User: A methionine on one of the target's helices faces this antibody's third heavy-chain binding loop. The target is HPr, a phosphocarrier protein from Clostridiaceae, and the binder is an Fv. How does it sit?

Target: MIRKEFVIRNELGLHSRAAALFVKTTNKFMSDIFIERQDEKVNAKSIMGIMALGISKNSKITIVIDGPDEMEAIKALEKVINEDLLNL

Starting Fv: VH: QVQLVQSGAEVKKPGSSVKVSCKASGGTISDYLISWVRQAPGQGLEWMGGIITFADFTNYAQKFQGRVTITADESTSTAYMELSSLRSEDTAVYYCARTTTVYSGEAGLYIWGQGTMVTVSS VL: DIQMTQSPSTLSASVGDRVTITCRASQSIRSELAWYQQKPGKAPKLLIYKASTLESGVPSRFSGSGSGTEFTLTISSLQPDDFATYYCQQGYNFPYTFGGGTKVEIK

The two are predicted to dock like this:
């Protein structure tokens, strides 16, 4: 199990096209992936769940990954959050 | 409440394409996952793909990747599913369906269209 | 893809019987499971979502349970209106796959 905190820096946060790219990435992995924010925990593979969290620019979130490919998943999510979302 | 009304039955030849429409009345489609599900005669339900237009999100089941295109026109509140290179095995009822809310995070297809029979025969 | 296996494929029962239908996922889907009822010539009708939450207007004789990989739909006392085909569907990971269906028939 991996728990890692991220700050969302892209202008859209996890909305619109950014949410779509994020969810397309999370759905590639067999591991469970969750976003924890404040008292909320949501399946990070659910596009509707992610959009409902209302994650905006400068939000701090915790991503929890648990499964056989968790190391690959965290690397992919680090790239998406820190690089790909900023280049939309 | 919200209703999904689909286009009428179609008879197609092998190798052609079909485009089925799904119009929402009494509501919008833009913020919801609109799914397409088919059912061959006497067979089970099969999820083909879905779209959320606001998020520019589409997803297709692997079996249909390369043959299915799902689109939407927000100005008319209508979703479309186009299946190309038709074969006899594609003979089925095609349904569109919508989840309950964008914000719930729940899987569940609460609102279903009436279905569109597509028959593929020589 | 997550495969959903329903059992039995066909079930014969009498009015008043307790009916149990099982759905197994090929990997954990936590509680992201829906149950549908379908009658011939009709679109499916949502009965249960999130494994155990009854959809509005669904009779209380229907219940769902389970999490992870094993799920059940129970009809506590079968009524004439309940002879239909039942499907499970996972909503955890795209693509959102269905089980093969369970046809409940009159004995």
């Amino acid at each position: 199990m991996i728990r890692k905190e991220f700050v969302i820096r892209n202008e859209l946060g996890l909305h619109s096209r950014a949410a779509a790219l994020f969810v397309k990435t999370t759905n590639k992995f067999m591991s469970d992936i969750f976003i924890e924010r404040q008292d909320e925990k949501v399946n990070a593979k659910s596009i509707m769940g992610i959009m409902a969290l209302g994650i905006s620019k400068n939000s701090k979130i915790t991503i929890v990954i648990d499964g056989p490919d968790e190391m690959e998943a965290i690397k992919a999510l680090e790239k998406v959050i820190n690089e790909d979302l900023l280049n939309l | 409440q919200v209703q999904l009304v689909q286009s009428g039955a179609e008879v197609k030849k092998p190798g052609s394409s079909v485009k089925v429409s799904c119009k929402a009345s009494g509501g919008t489609i833009s913020d919801y996952l609109i799914s397409w599900v088919r059912q061959a005669p006497g067979q089970g339900l099969e999820w083909m793909g879905g779209i959320i237009t606001f998020a520019d999100f589409t997803n297709y089941a692997q079996k249909f990747q390369g043959r299915v295109t799902i689109t939407a026109d927000e100005s008319t509140s209508t979703a479309y599913m186009e299946l190309s290179s038709l074969r006899s095995e594609d003979t089925a009822v095609y349904y569109c369906a919508r989840t309950t809310t964008v914000y719930s995070g729940e899987a569940g297809l609460y609102i279903w269209g009436q279905g569109t029979m597509v028959t593929v025969s020589s | 893809d997550i495969q959903m296996t329903q059992s039995p494929s066909t079930l014969s029962a009498s009015v008043g019987d307790r009916v149990t239908i099982t759905c197994r996922a090929s990997q954990s889907i936590r509680s992201e499971l829906a149950w549908y009822q379908q009658k011939p010539g009709k679109a499916p009708k949502l009965l249960i979502y999130k494994a155990s939450t009854l959809e509005s207007g669904v009779p209380s004789r229907f219940s769902g349970s389970g999490s992870g990989t094993e799920f059940t739909l129970t009809i506590s006392s079968l009524q004439p209106d309940d002879f239909a085909t039942y499907y499970c569907q996972q909503g955890y990971n795209f693509p959102y796959t269905f089980g093969g269906g369970t046809k409940v028939e009159i004995k």

Model: The heavy chain covers that residue, target Met48, along with nearby Ile47, Met51 and Ala52, and reaches Ser16 and Ala20. The light chain meets target Asn27, Lys45 and the strand residues Asp32, Phe34 and Asn43. Numbering is sequential along each chain. All structures and binding changes here are computed, with nothing measured in the lab.

User: Taking the starting Fv as the parent, does heavy-chain V102M compromise recognition of the target?

Model: No, predicted recognition is essentially unaffected. In CDR-H3, valine only grazes target Met48, Met51 and Ala52. The longer methionine packs against Met48 and Ala52, but the closer fit brings no clear benefit, so the parent stays.

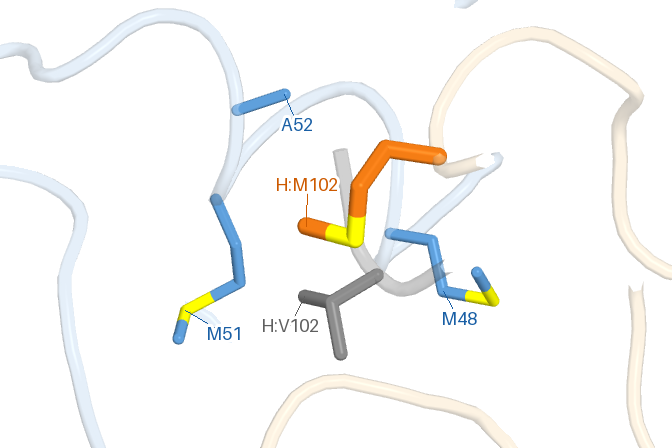
Heavy-chain V102M beside target Met48, Met51 and Ala52, with the old side chain gray, the new one orange and target residues blue. Each close-up shows one of several predicted models, with close polar atoms joined by dashes; some don't hold up in repeat predictions, and the text doesn't count them.

User: Would the light-chain P95A design bind less well than the parent?

Model: No, it is predicted to bind better. Neither residue at this CDR-L3 position makes steady target contact, but neighboring light-chain Phe94 trades packing on target Ile47 for Lys24. Removing proline's backbone constraint may let the loop settle differently. This becomes the parent.

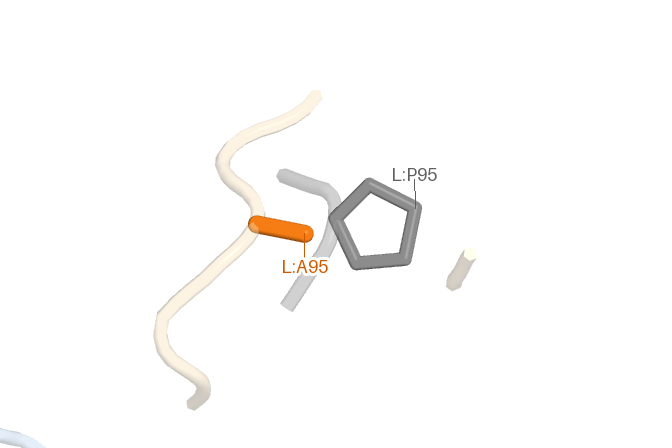
Light-chain P95A, with no target residue close enough to draw.

User: Would swapping the parent for heavy-chain T99D improve our hit?

Model: No, it is a predicted setback. Threonine and aspartate both pack on target Met48 from CDR-H3. A charged carboxylate probably pays to shed water beside that nonpolar side chain, so threonine stays.

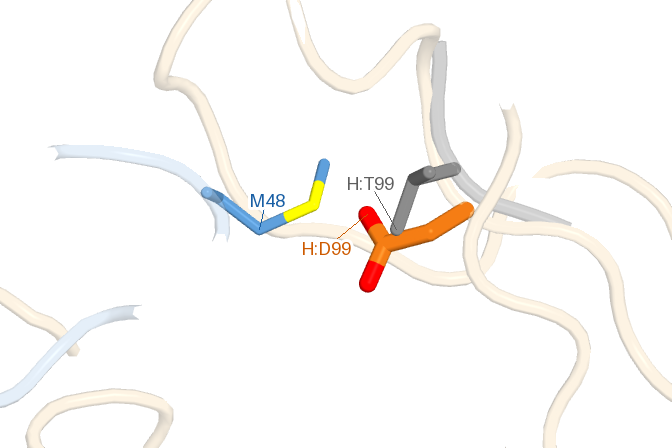
Heavy-chain T99D beside target Met48.

User: Would heavy-chain A55G + light-chain Y92F likely compromise the hold on the target?

Model: Yes, severely, according to the prediction, which finds no reliable bound arrangement. In the parent, heavy-chain Ala55 in CDR-H2 rests on target Ser16. Light-chain Tyr92 in CDR-L3 hydrogen-bonds to target Asp32, makes a backbone hydrogen bond to Asn43, and packs on Asn43 and Lys45. The mutations remove a methyl and a hydroxyl, and either loss could matter. Both are dropped.

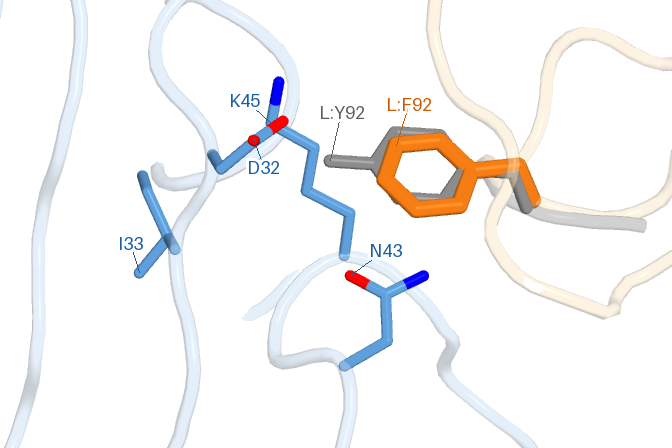
Light-chain Y92F with target Asp32, Ile33, Asn43 and Lys45.

User: In which direction does heavy-chain V102I push binding?

Model: Predicted binding stays about level. Valine packs on target Met48 and Met51 in the current parent, and isoleucine does the same. The position seems to accept several nonpolar side chains without rewarding extra size. Valine remains.

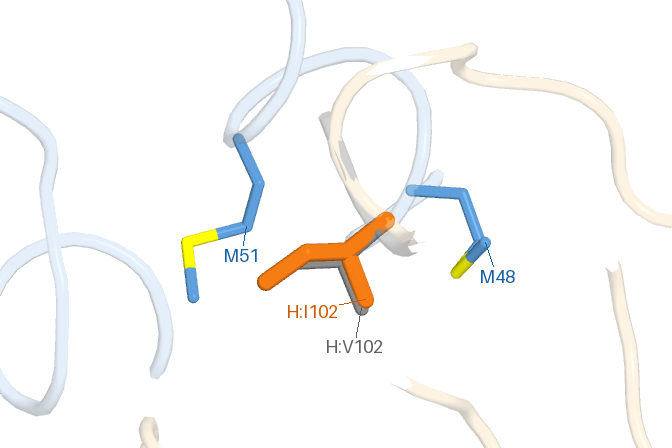
Heavy-chain V102I against target Met48 and Met51.

User: Does light-chain R30Y compromise recognition?

Model: No, predicted recognition improves. In the parent, this CDR-L1 arginine forms a salt bridge with target Asp32 and packs on Phe34. Tyrosine hydrogen-bonds to Asp32 and packs on both. Its ring and hydroxyl appear to suit the adjacent aromatic and acidic residues. It also removes a positive charge that lay near target Lys41 in the starting model. This is the new parent.

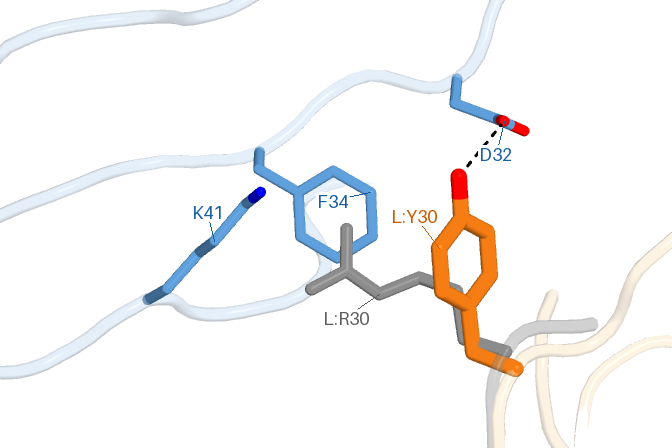
Light-chain R30Y with target Asp32, Phe34 and Lys41.

User: Would heavy-chain F57W + light-chain Y30L bind less well than the parent?

Model: Yes, far less well in the model. Heavy-chain Phe57 in CDR-H2 packs on target Ala20, Lys24 and Ile47, whereas tryptophan only brushes Ala20. Light-chain Leu30 packs on target Phe34 and Asn43 but cannot make tyrosine's hydrogen bond to Asp32. The backbone hydrogen bond between heavy-chain Thr58 and target Lys24 also goes. With both patches disturbed, the blame cannot be divided, and the parent stands.

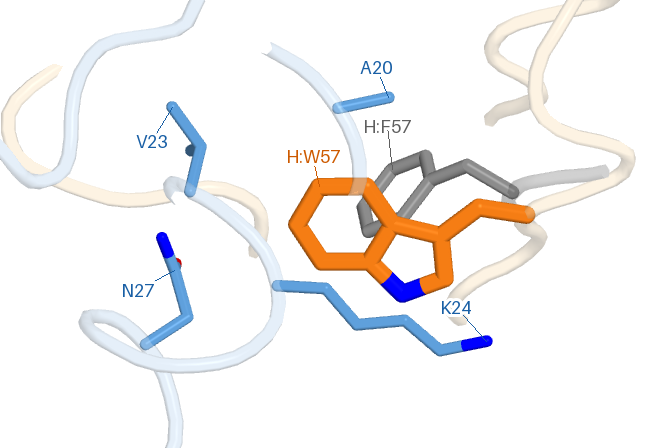
Heavy-chain F57W with target Ala20, Val23, Lys24 and Asn27, the old binder laid onto the new pose.

User: Would moving to heavy-chain V102I + light-chain E32L improve our hit?

Model: No, the prediction is a major setback, with no trustworthy placement on the target. Heavy-chain V102I was neutral in an earlier parent, so suspicion falls on light-chain E32L. That CDR-L1 glutamate only skims target Asn43, so its contacts do not explain the loss. Neither mutation is kept.

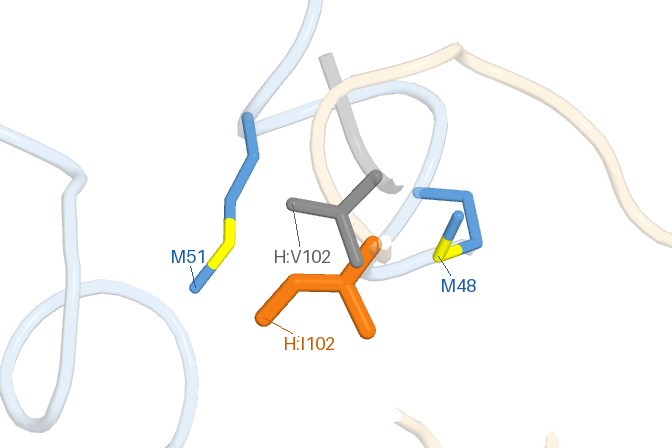
Heavy-chain V102I near target Met48 and Met51.

User: Would light-chain Y30H + N93P likely loosen the hold?

Model: Yes, the predicted hold is much weaker. Light-chain His30 still packs on target Phe34 but loses Asp32, perhaps because it is too short. In CDR-L3, light-chain Pro93 lightly touches target Asn27 and Lys45, as asparagine does, though it could strain the loop. Heavy-chain Thr58 again loses its bond to target Lys24. Either mutation may be responsible, and both are discarded.

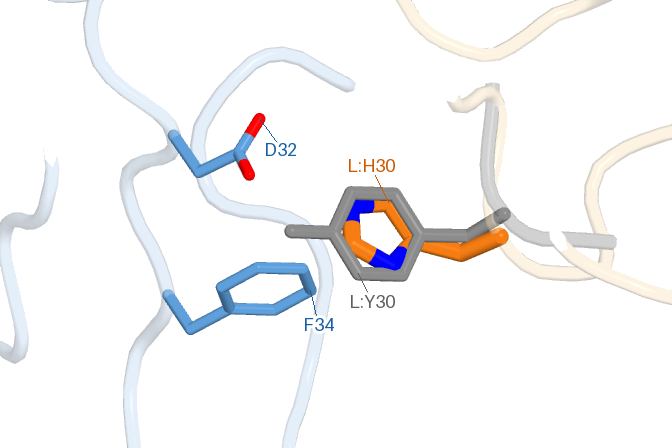
Light-chain Y30H with target Asp32 and Phe34.

User: Which way does heavy-chain A107D push binding?

Model: Downward, in the prediction. This CDR-H3 alanine hardly reaches target Met48, while aspartate packs against it, and the bond from heavy-chain Thr58 to target Lys24 disappears. As with heavy-chain T99D, a carboxylate beside the methionine looks like a poor match. Alanine stays.

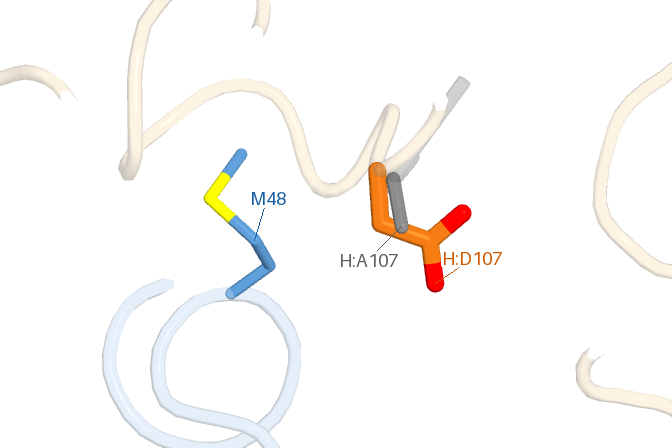
Heavy-chain A107D beside target Met48.

User: Does heavy-chain L33V + G105F compromise recognition?

Model: Yes, predicted recognition suffers badly, and the complex cannot be modelled with confidence. Heavy-chain Leu33 in CDR-H1 grazes target Met48, and heavy-chain Gly105 in CDR-H3 grazes Met48 and Ala52. Valine might leave a gap, or phenylalanine might crowd the helix, but this design cannot separate the two. The parent is retained.

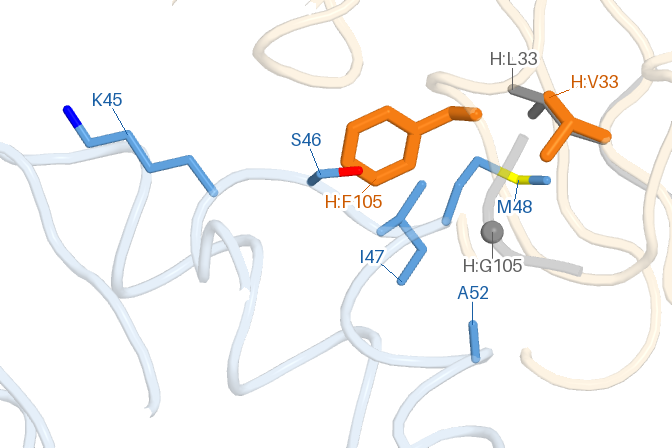
Heavy-chain L33V + G105F, laid onto the parent's pose, with target Lys45, Ser46, Ile47, Met48 and Ala52.

User: Would heavy-chain E106I + light-chain Y96W bind less well than the parent?

Model: No, it is expected to bind better. These positions, in CDR-H3 and CDR-L3, have only glancing contact with target Met48 before and after, and heavy-chain Asp56 stops packing on target Arg17. The contacts do not account for the gain. Less polar surroundings may suit Met48, but neither mutation can be credited alone. Both pass into the new parent.

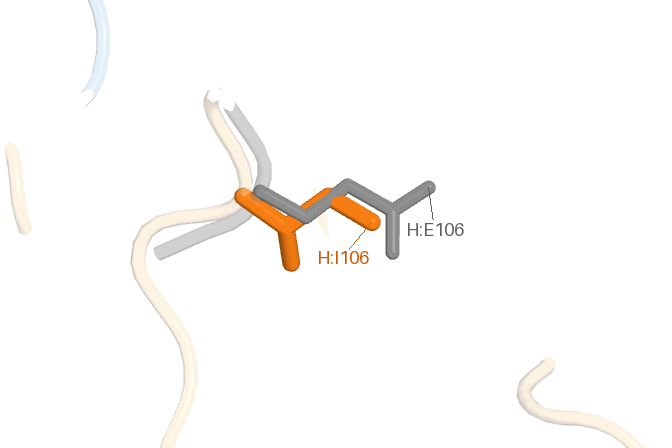
Heavy-chain E106I, with no target residue near enough to show.

User: Would replacing the parent with light-chain N93Y improve our hit?

Model: No, it is a large predicted setback. Asparagine skims target Asn27 and Lys45, while tyrosine packs on Asn27. Heavy-chain Tyr103 gains packing on target Met51, and light-chain Trp96 on Met48. However, light-chain Tyr92 loses target Lys45, and light-chain Phe94 loses Val23 and Lys24. The bulky ring probably displaces its loop neighbors, so asparagine stays.

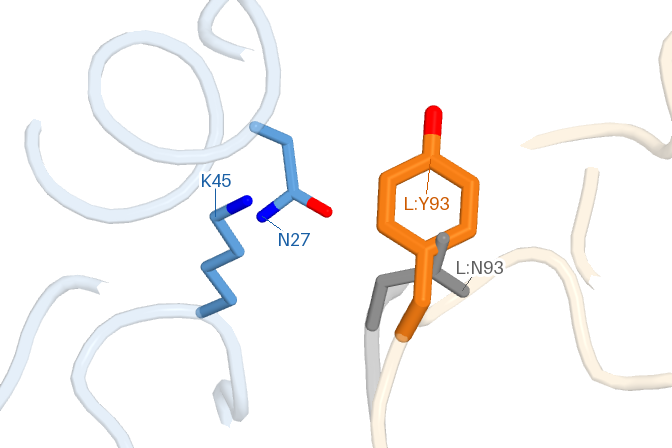
Light-chain N93Y with target Asn27 and Lys45.

User: Is light-chain Y92Q likely to compromise the hold?

Model: Yes, the modelled hold weakens greatly. Glutamine keeps the backbone hydrogen bond to target Asn43 but loses the bond to Asp32 and the packing on Asn43 and Lys45. Light-chain Tyr30 picks up Asn43, while heavy-chain Thr58 loses target Lys24 and light-chain Phe94 loses Val23. This single mutation suggests that the tyrosine side chain is an anchor, and it stays.

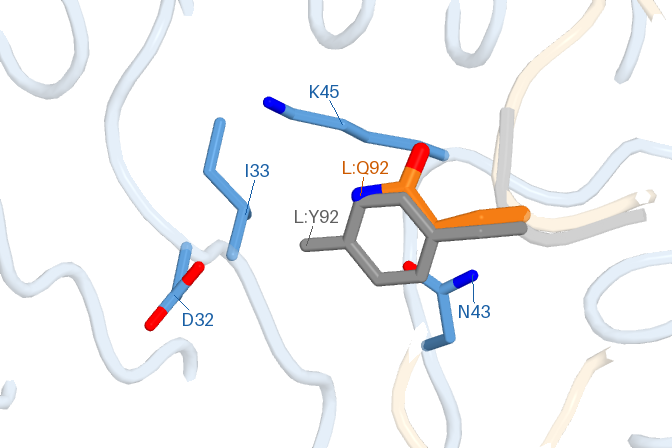
Light-chain Y92Q with target Asp32, Ile33, Asn43 and Lys45.

User: In which direction does light-chain F94S push binding?

Model: Neither way, as far as the prediction shows. Phenylalanine packs on target Val23, Lys24 and Asn27, with a backbone hydrogen bond to Asn27. Serine gives up the packing, keeps the backbone bond and adds a side-chain bond to Asn27, which may compensate. The parent keeps phenylalanine.

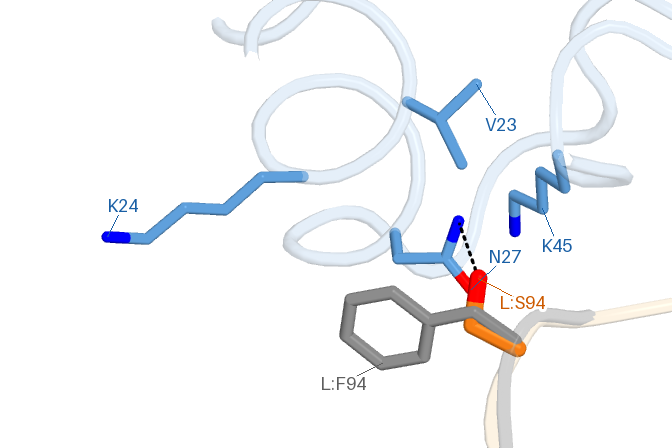
Light-chain F94S with target Val23, Lys24, Asn27 and Lys45.

User: Does heavy-chain G105I compromise recognition?

Model: Yes, predicted recognition falls sharply. Glycine lies lightly against target Met48, Gly49 and Ala52. Isoleucine grazes only Ala52, and heavy-chain Thr58 loses its bond to target Lys24. The loop may need glycine's small size or backbone freedom to approach the helix, which would also fit the earlier design containing heavy-chain G105F. Glycine stays.

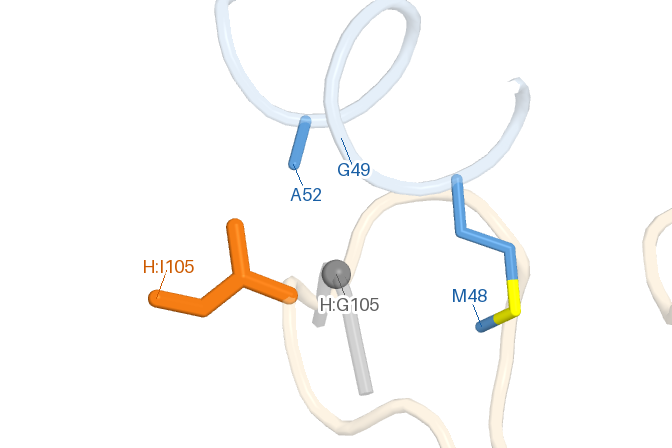
Heavy-chain G105I with target Met48, Gly49 and Ala52.

User: Would heavy-chain S104K bind less well than the parent?

Model: No, about as well in the model. Serine and lysine both just brush target Ala52. This CDR-H3 side chain probably faces solvent, where length and charge cost little. The parent is unchanged.

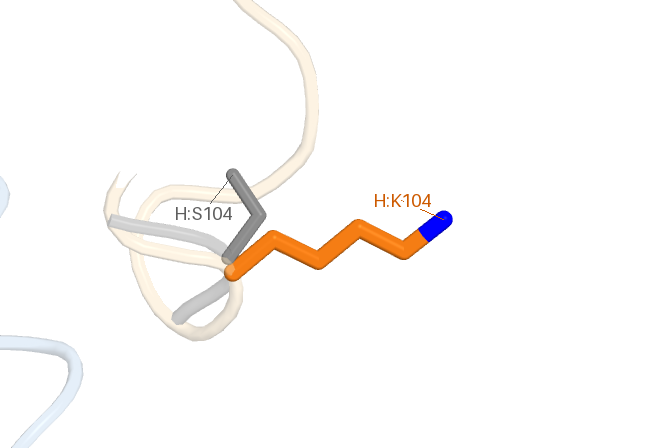
Heavy-chain S104K, with no target residue close enough to appear.

User: Would swapping in heavy-chain A55M + G105R improve our hit?

Model: No, it is predicted to be a setback. Heavy-chain Met55 extends alanine's contact with target Ser16 to Ala19, Ala20, Ile47 and Met51. Heavy-chain Arg105 replaces glycine's light contacts with a salt bridge to target Glu40 and packing on Ala52, and heavy-chain Tyr103 gains target Met51. Yet heavy-chain Leu33 loses target Met48, and heavy-chain Phe54 loses its backbone hydrogen bond to Ser16. The added bulk may disturb the existing fit, though neither mutation is isolated. Both are dropped.

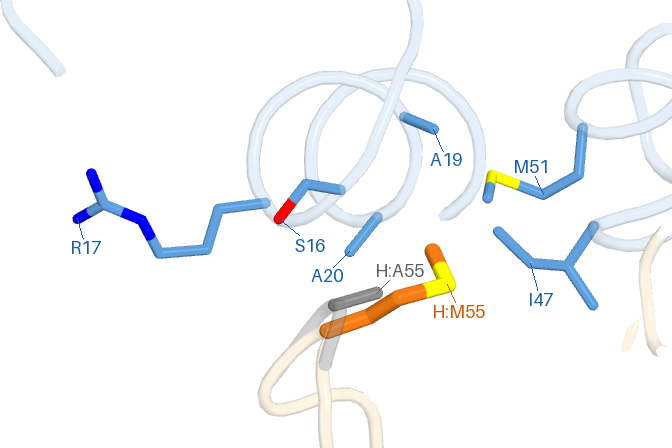
Heavy-chain A55M with target Ser16, Arg17, Ala19, Ala20, Ile47 and Met51.

User: Which design is best overall?

Model: The one carrying heavy-chain E106I and light-chain R30Y + P95A + Y96W. It has a confidently modelled interface and is predicted to bind far better than the starting Fv.

Final Fv: VH: QVQLVQSGAEVKKPGSSVKVSCKASGGTISDYLISWVRQAPGQGLEWMGGIITFADFTNYAQKFQGRVTITADESTSTAYMELSSLRSEDTAVYYCARTTTVYSGIAGLYIWGQGTMVTVSS VL: DIQMTQSPSTLSASVGDRVTITCRASQSIYSELAWYQQKPGKAPKLLIYKASTLESGVPSRFSGSGSGTEFTLTISSLQPDDFATYYCQQGYNFAWTFGGGTKVEIK

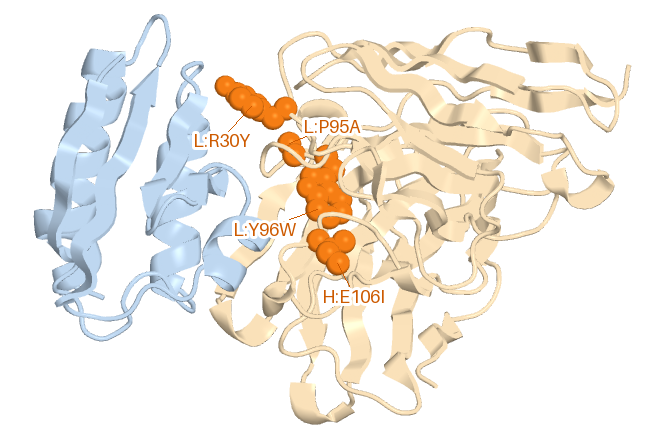
The final complex, with the target pale blue, the binder pale orange and side chains that differ from the start as orange spheres.

User: What does this target want from a binder?

Model: On the target's strands, the predictions favor aromatic side chains that also donate hydrogen bonds. Light-chain Tyr30 and Tyr92 both bond to target Asp32, with the former packing on Phe34 and the latter on Asn43 and Lys45.

Around target Met48, they favor uncharged neighbors: heavy-chain Leu33, Thr99 and a medium-sized nonpolar residue at 102. Heavy-chain Ile106 and light-chain Trp96 are favored as a pair, and light-chain Ala95 seems to help indirectly.

In the final model, heavy-chain Ile52, Phe54, Ala55 and Phe57 cover the patch formed by target Ser16, Ala20, Ile47 and Met51, although their individual contributions are untested. Backbone hydrogen bonds join heavy-chain Phe54 to target Ser16, heavy-chain Thr58 to Lys24, light-chain Tyr92 to Asn43 and light-chain Phe94 to Asn27. Heavy-chain position 104 tolerates lysine, and light-chain position 94 tolerates serine.

The predictions disfavor aspartate against target Met48, bulk in place of heavy-chain Gly105 or light-chain Asn93, and giving up either tyrosine at target Asp32. They favor preserving this fit over adding contacts that displace it.